The target is the formate dehydrogenase formation protein FdhE from Aquificaceae, or possibly one domain of it.

Target sequence: MSLIKLREREYHLERLIVLKKRHPEVSHVLDFLHSTMSFQKEVYERLKDCDWKGHIKKIYQLLDICRDYGSPLIQEKVQELRKLDKEALIRKVDSFLKDKDAPDEERFIFLTFLNPFFSKGSEEMDIKKDQWLKNRCPVCGFKPCVSYIADGEDVEGARYLVCVLCNTEWLYNRTQCVRCGNNEDNTLEYYYDQGESYAILQVCKKCDTYMKVIDMRKDGLAVPHLDDIATLSLDLWAKERGFLKFERNIIGL

Starting nanobody, numbered sequentially along the chain: QVQLVESGGGSVQAGGSLRLSCAASGYIDSIDYIAWFRQAPGKGDERVAVINTKTGKTNYADSVKGRFTISQDNAKNTVYLQMNSLKPEDTALYYCASFRQLGVIWLLLNWGQGTQVTVSS

Here is the predicted structure of the unmutated complex.
């Protein structure tokens, strides 16, 4: 059991409290995520294996949280999923894992449920030191939803991609579009709010795809996949301008 | 900006009825849902009732099903909460909030200041 990974989950919950102060307009979303992530931490600390099928019953605890604190669309999906027996639920989750996609409400619930299992499996690999350099997670094959910049031991300003499912992090070229590989001068544009310059949209002018970059050199306490959610005003700005996110985060933005 | 003003609160004996109003103004086209919440003394917020203002679909907390009815009057941009068979445990500050649907979440646009409901034995 990795005590370091359990402490990281405790830190993620603390980060949500900080983000609520910075972004009071999304505090109710962050409260909902605090509840679902507390579920994830509880599951993680009790896991002895990575077998989500053997633990399918734990999904009902998540469905109760979603019923009580989720949006009306999430609540409707909960009602649908509760009608299924365990074998039908397993088949839906298997289908999601095969297609690596589902309708947004199902996708949120399944990503949230699966995360502790896949992140535990990922702990046996040191992906940050490998030069994988691809736009898919080396552990589970899902797409990254966000990236960050941080200093390494020997390299200043390294870029890492973060998996939407398992939160595995891996190295990627800092000045390269994650969708199309473009790195031509003056074709990557960077947008940010002056009051919050650590959260940056990198937009590729060749394919109109963007990904958020969390600059941890400006805020070393950031948690990229949470700070991505809390800074959703940048995603709204990008959507209004017709830019397409490479991969939507767990809430579908 | 969306602005919300509640009215209709007051004191009533157990078994009585009250009707709360939530009048919306400003940029109301952005509203997808209006919800009533309540905060009882020493307790957190409870979602009481929700209406999708564009489809009319409603949802209720188990604690109020069959007693409370949420409805809307689109001509007045107003949402109502009809509260029947009131109990002392319904005593709370009631407030409405407006939301925009965004992905799988709903984004709070604004809330009102609230209106007090007191139910005496």
């Amino acid at each position: 059991m990795s005590l370091i990974k359990l402490r990281e989950r405790e830190y993620h919950l603390e980060r949500l409290i900080v983000l609520k102060k910075r972004h009071p307009e999304v505090s109710h979303v962050l409260d909902f995520l605090h509840s679902t992530m507390s579920f994830q931490k509880e599951v993680y600390e009790r896991l002895k294996d990575c077998d989500w099928k053997g633990h399918i019953k734990k999904i009902y605890q998540l469905l109760d949280i979603c019923r009580d604190y989720g949006s009306p669309l999430i609540q409707e999906k909960v009602q649908e999923l509760r009608k299924l027996d365990k074998e039908a639920l397993i088949r839906k989750v298997d289908s999601f894992l095969k297609d690596k996609d589902a309708p947004d409400e199902e996708r949120f619930i399944f990503l949230t449920f699966l995360n502790p299992f896949f992140s535990k499996g990922s702990e046996e690999m040191d992906i940050k030191k490998d030069q994988w350099l691809k736009n898919r997670c080396p552990v589970c094959g899902f797409k990254p939803c966000v990236s960050y910049i941080a200093d390494g031991e020997d390299v200043e300003g390294a870029r890492y991609l973060v998996c939407v499912l398992c939160n595995t992090e891996w190295l990627y070229n800092r000045t390269q579009c994650v969708r199309c590989g473009n790195n031509e001068d003056n074709t990557l544009e960077y947008y940010y709010d002056q009051g919050e310059s650590y959260a940056i949209l990198q937009v590729c002018k060749k394919c109109d795809t963007y990904m958020k970059v969390i600059d941890m050199r400006k805020d070393g306490l950031a948690v990229p996949h949470l700070d991505d959610i809390a800074t959703l005003s940048l995603d709204l700005w990008a959507k209004e301008r017709g830019f397409l996110k490479f991969e939507r985060n767990i809430i579908g933005l | 900006q969306v602005q919300l003003v509640e009215s209709g609160g007051g004191s009533v004996q157990a078994g009585g009825s009250l009707r709360l109003s939530c009048a919306a103004s400003g940029y109301i086209d952005s509203i997808d849902y209006i919800a009533w919440f309540r905060q009882a003394p020493g307790k957190g917020d409870e979602r009481v009732a929700v209406i999708n203002t564009k489809t009319g679909k409603t949802n209720y907390a188990d604690s109020v099903k069959g007693r409370f009815t949420i409805s809307q009057d689109n001509a007045k941009n107003t949402v109502y909460l009809q509260m029947n068979s009131l109990k002392p445990e319904d005593t709370a500050l009631y407030y409405c909030a407006s939301f925009r649907q965004l992905g799988v979440i709903w984004l709070l646009l604004n809330w009102g200041q609230g209106t007090q409901v007191t139910v005496s034995s």

All structures and effects described here are computed predictions, not measurements, and real binding may differ.

Trial 1 makes the edit L108Q in CDR3 of the starting nanobody, the initial baseline. L108 hydrogen-bonds through its backbone to target H28. The variant is predicted to bind more weakly and is dropped. It has no reliable pose, and since glutamine keeps the same backbone, the original contact does not explain the loss.

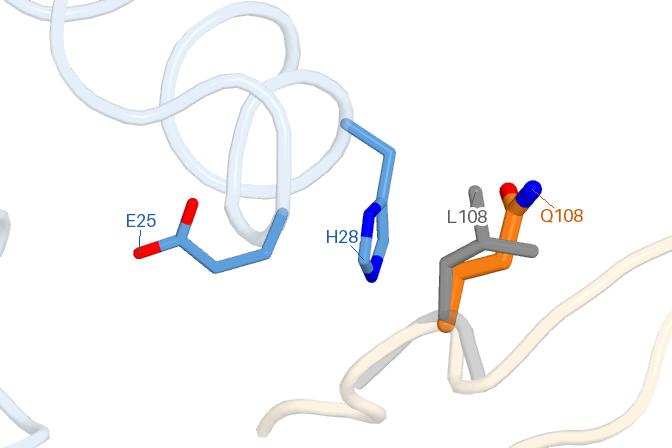
L108Q near target E25 and H28, with the old side chain in gray, the new one in orange and target residues in blue. Each close-up shows one of several predicted models, with close polar atoms joined by dashes; the text goes by what most predictions agree on, which may be fewer bonds.

Trial 2 tests I105Y in CDR3, where isoleucine rests against target V29 and I251. The edit is predicted to impair binding and is not kept. The new contacts are uncertain, but a large ring with a polar tip probably fits poorly between these two aliphatic side chains.

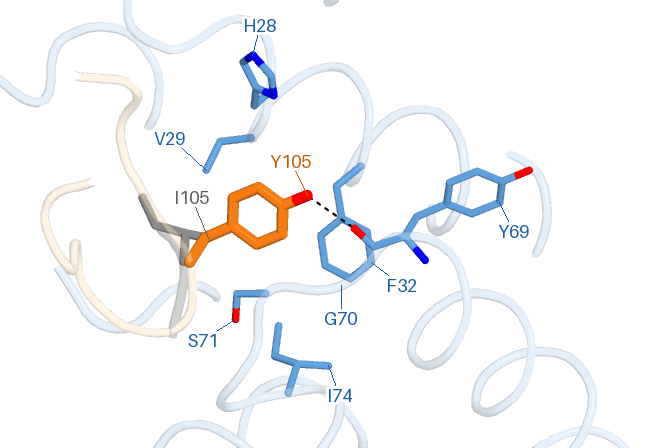
I105Y among target H28, V29, F32, Y69, G70, S71 and I74.

In trial 3, L102P replaces a CDR3 leucine that lies on target L236 and L253. Binding is predicted to be much weaker, so leucine stays. The model cannot place this variant with confidence. Proline likely shortens the reach to the hydrophobic patch and may also constrain the loop backbone.

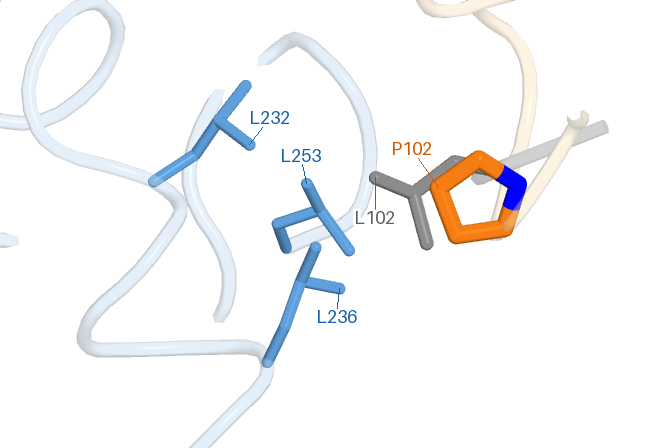
L102P beside target L232, L236 and L253.

Trial 4 introduces Y33E in CDR1, whose tyrosine packs against target P72. This is predicted to impair binding severely and is discarded. No dependable pose emerges. Aromatic rings stack well on proline, whereas glutamate would offer it a charge and little nonpolar surface.

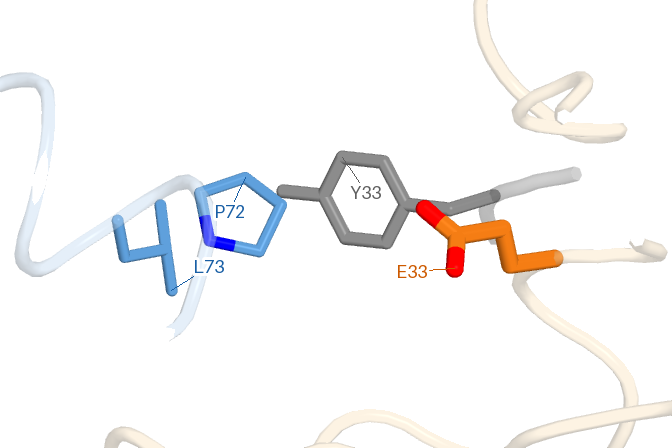
Y33E with target P72 and L73.

Trial 5, L108A, shortens the CDR3 residue whose backbone bonds to target H28. Predicted binding is essentially unchanged, and the baseline stands. A108 makes no persistent contact with the target, which suggests that neither the leucine side chain nor that hydrogen bond is essential.

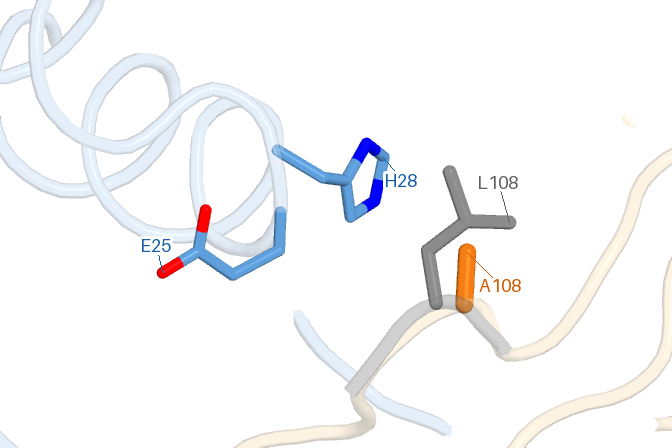
L108A near target E25 and H28.

Trial 6 makes V104L in CDR3. The valine sits among target I74, D104, E105, F108 and I251, and its backbone hydrogen-bonds to target S71 and to the backbone of I251. The variant is predicted to bind more weakly and is set aside. Its pose is unresolved, but moving the branch point one carbon outward may give a shape that this pocket accepts poorly.

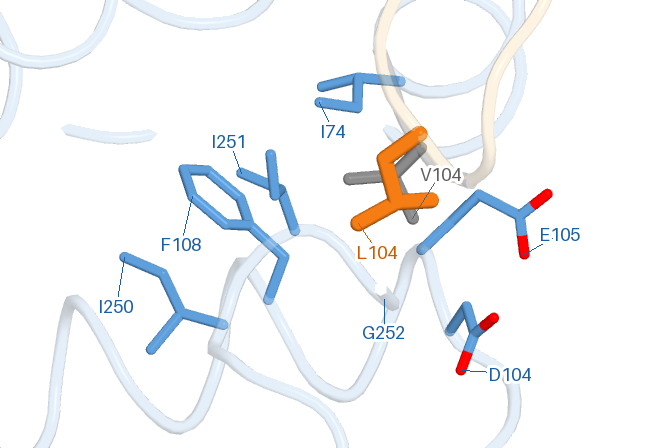
L104 replacing the binder's valine among target I74, D104, E105, F108, I250, I251 and G252.

In trial 7, the edit is L107I, at a CDR3 leucine that only grazes target E25, V26 and H28. Binding is predicted to stay about the same, and the edit is not adopted. I107 settles against target V26, a contact apparently too modest to matter.

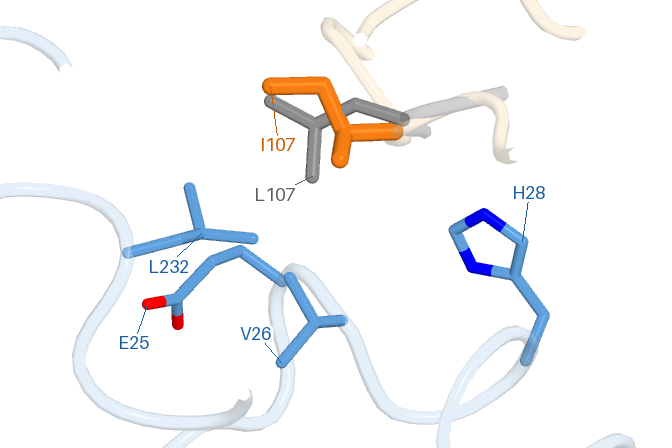
L107I with target E25, V26, H28 and L232.

Trial 8 tests V50L in CDR2, where valine makes only glancing contact with target P72. The variant is predicted to bind far more weakly and is rejected. No trustworthy pose is found, and so slight a contact does not account for the drop. The larger leucine may crowd P72 or neighboring binder side chains.

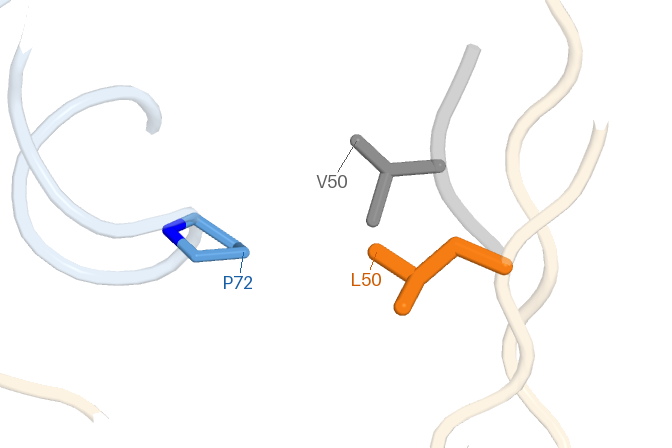
V50L next to target P72.

Trial 9, L108Y, puts an aromatic ring on the CDR3 residue that bonds through its backbone to target H28. The edit is predicted to impair binding greatly, and L108 remains. The complex is not modelled reliably. Because alanine is tolerated here, excess bulk is a likelier cause than the loss of leucine.

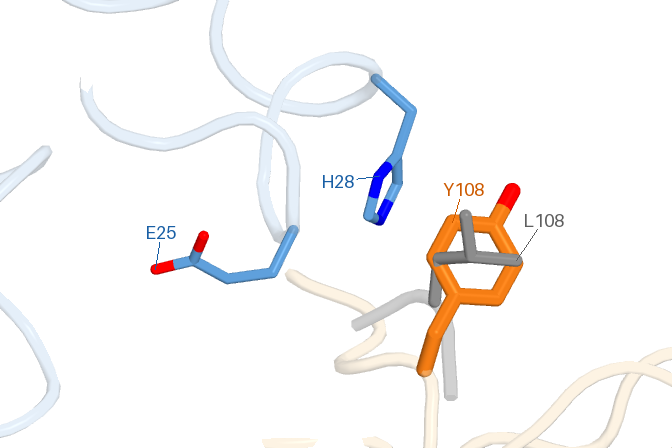
L108Y near target E25 and H28.

Trial 10 makes L107V, again changing the CDR3 leucine that brushes target E25, V26 and H28. The prediction shows no appreciable change in binding, so the baseline is retained. V107 lies against target V26. Binder K57 adds packing with target E76, and binder L108 gains a bond between its backbone and that of target E25, while binder W106 loses its backbone bond to target H28. These shifts appear to balance out.

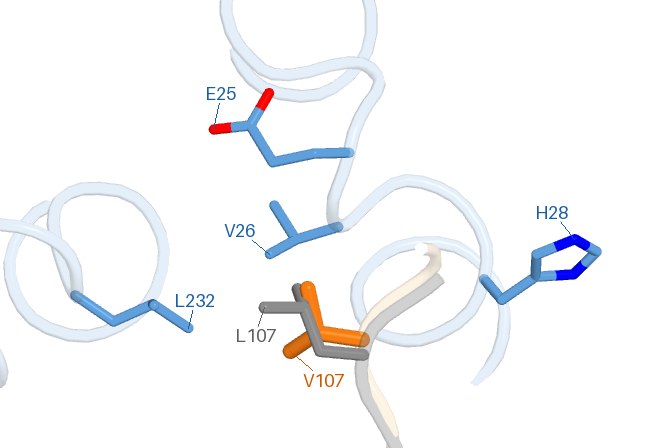
L107V with target E25, V26, H28 and L232.

Trial 11 introduces I28T at a CDR1 position with no lasting target contact. The variant is predicted to bind about as tightly as the baseline and is not carried forward. T28 likewise stays clear of the target, which probably explains why the added polarity has little effect.

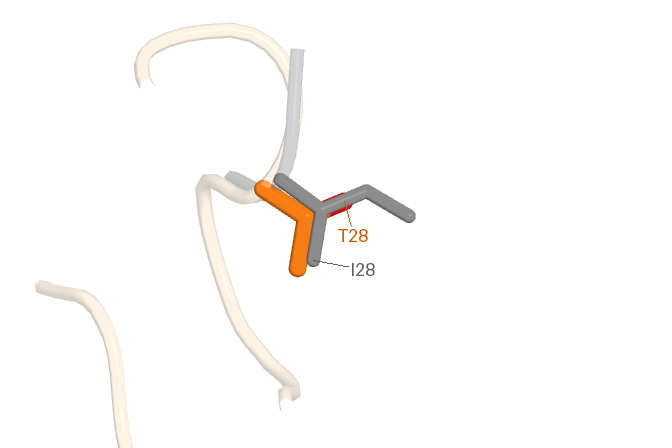
I28T in the binder, with no target residue close enough to be drawn.

In trial 12, W106S replaces a CDR3 tryptophan that covers target S71 and P72 and hydrogen-bonds through its backbone to target H28. Much weaker binding is predicted, and tryptophan is kept. The variant has no well-defined pose. Serine could still make the backbone bond, so losing the broad indole surface is the likely cause.

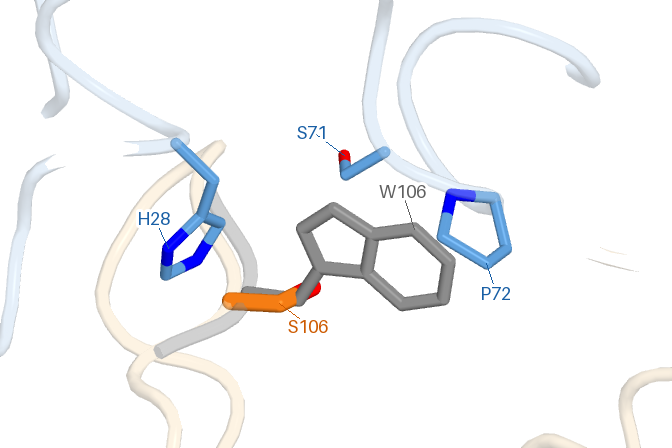
W106S with target H28, S71 and P72.

Trial 13 tests L108F at the CDR3 position whose backbone bonds to target H28. This variant is predicted to bind far more weakly and is dropped. Its placement is uncertain, but the resemblance to L108Y implicates the ring rather than the hydroxyl. With alanine neutral and glutamine unfavorable, the position seems to prefer nonpolar side chains no larger than leucine.

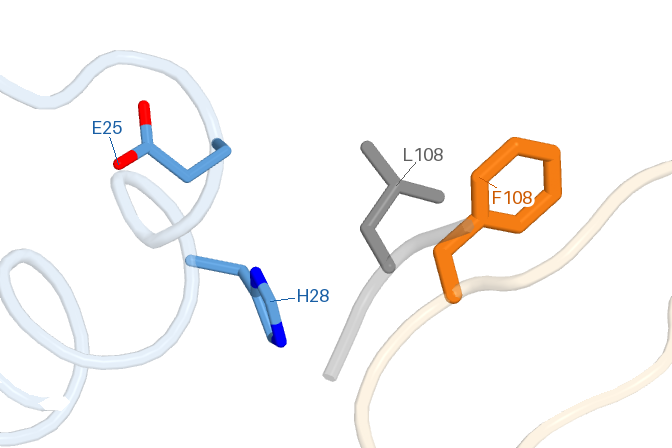
L108F near target E25 and H28.

Trial 14, L102N, changes the CDR3 leucine that contacts target L236 and L253. It is predicted to impair binding sharply and is not retained. The model offers no credible pose. Asparagine is close to leucine in shape but polar, so this result and L102P together suggest that the patch needs an extended hydrophobic partner.

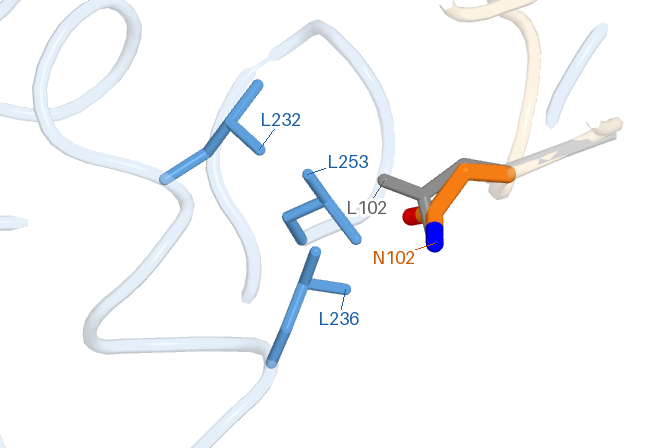
L102N beside target L232, L236 and L253.

Trial 15 makes D29G in CDR1, where aspartate has no consistent contact with the target. Predicted binding holds roughly level, and the baseline is unchanged. G29 also makes no stable contact, although binder K57 gains packing against target E76. The charge at position 29 seems to contribute little.

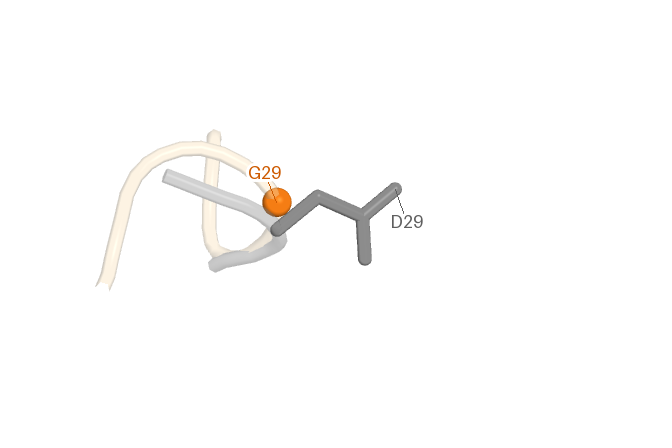
D29G in the binder, with no target residue near enough to be shown.

Trial 16 introduces G103K in CDR3, where glycine lightly touches target L73, I251 and L253. The variant is predicted to bind more tightly and becomes the baseline. K103 forms a salt bridge with target D104 and packs along target G252 and L253. Binder W111 also comes to rest on target H28. The added charge pair and packing probably outweigh the nearby positive charge of target K239 and the loss of two backbone bonds, from binder V104 to target I251 and from binder W106 to target H28.

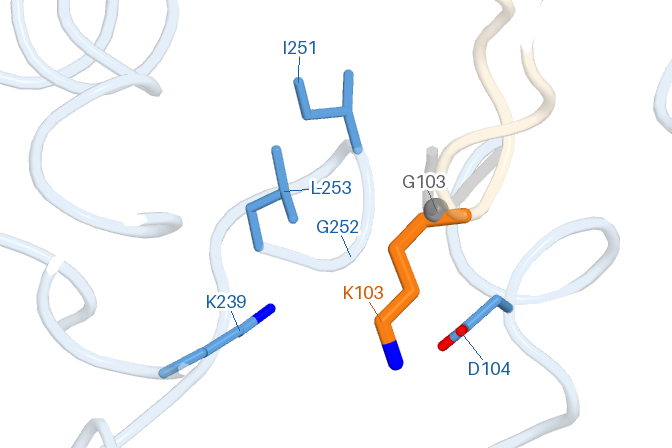
G103K with target D104, K239, I251, G252 and L253.

Trial 17 adds V104I to the baseline carrying K103. Here the CDR3 valine bonds through its backbone to target S71 and sits among target I74, D104, E105, F108 and I251. The edit is predicted to improve binding greatly and is kept. I104 has the same partners, so its extra carbon probably fills the pocket more fully while preserving the β-branch that leucine lacks, although V104L was tested without K103. Elsewhere, binder F37 gains contact with target H28 as binder W111 loses it, and binder L108 packs against target E25 and forms a main-chain hydrogen bond with it. These adjustments may also contribute.

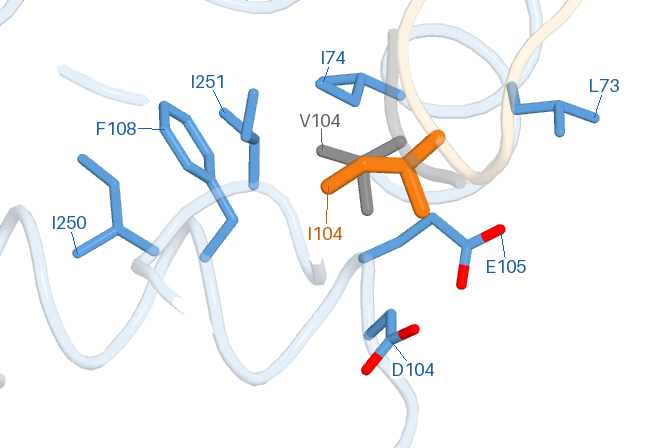
I104 replacing the binder's valine among target L73, I74, D104, E105, F108, I250 and I251.

The best design carries G103K and V104I. It is predicted to bind far more tightly than the starting nanobody, and its interface is modelled with moderate confidence.

Final sequence: QVQLVESGGGSVQAGGSLRLSCAASGYIDSIDYIAWFRQAPGKGDERVAVINTKTGKTNYADSVKGRFTISQDNAKNTVYLQMNSLKPEDTALYYCASFRQLKIIWLLLNWGQGTQVTVSS

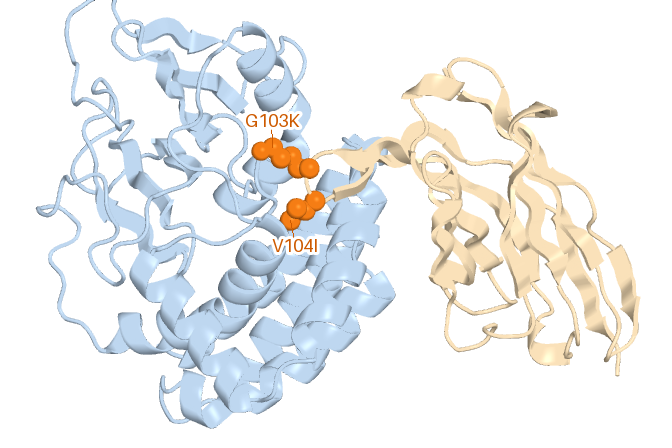
The whole final complex, with the target in pale blue, the binder in pale orange and the side chains that differ from the start as orange spheres.

On this target, the predictions favor a mostly hydrophobic CDR3 with closely matched side-chain shapes. Binder position 104 does best with β-branched isoleucine in the pocket lined by target I74, F108 and I251. The binder's L102 suits the patch of target L232, L236 and L253, and its I105 suits target V29 and I251. Target P72 favors aromatic cover from binder Y33 and W106. Lysine improves on glycine at binder position 103, although its salt bridge to target D104 is not among the contacts seen in the final model, so the reason for its benefit remains uncertain.

Other modelled contacts, untested by edits, join binder K57 to target E76, binder R47 to the backbone of target D68 and G70, binder Q101 to target L73, and binder F37 and F99 to target H28. Binder positions 28, 29 and 107 tolerate the changes tried, and 108 accepts alanine. The predictions disfavor aromatics or glutamine at 108, tyrosine at 105, leucine at 50 or 104, proline or asparagine at 102, and replacing the rings at 33 and 106 with smaller polar or charged side chains.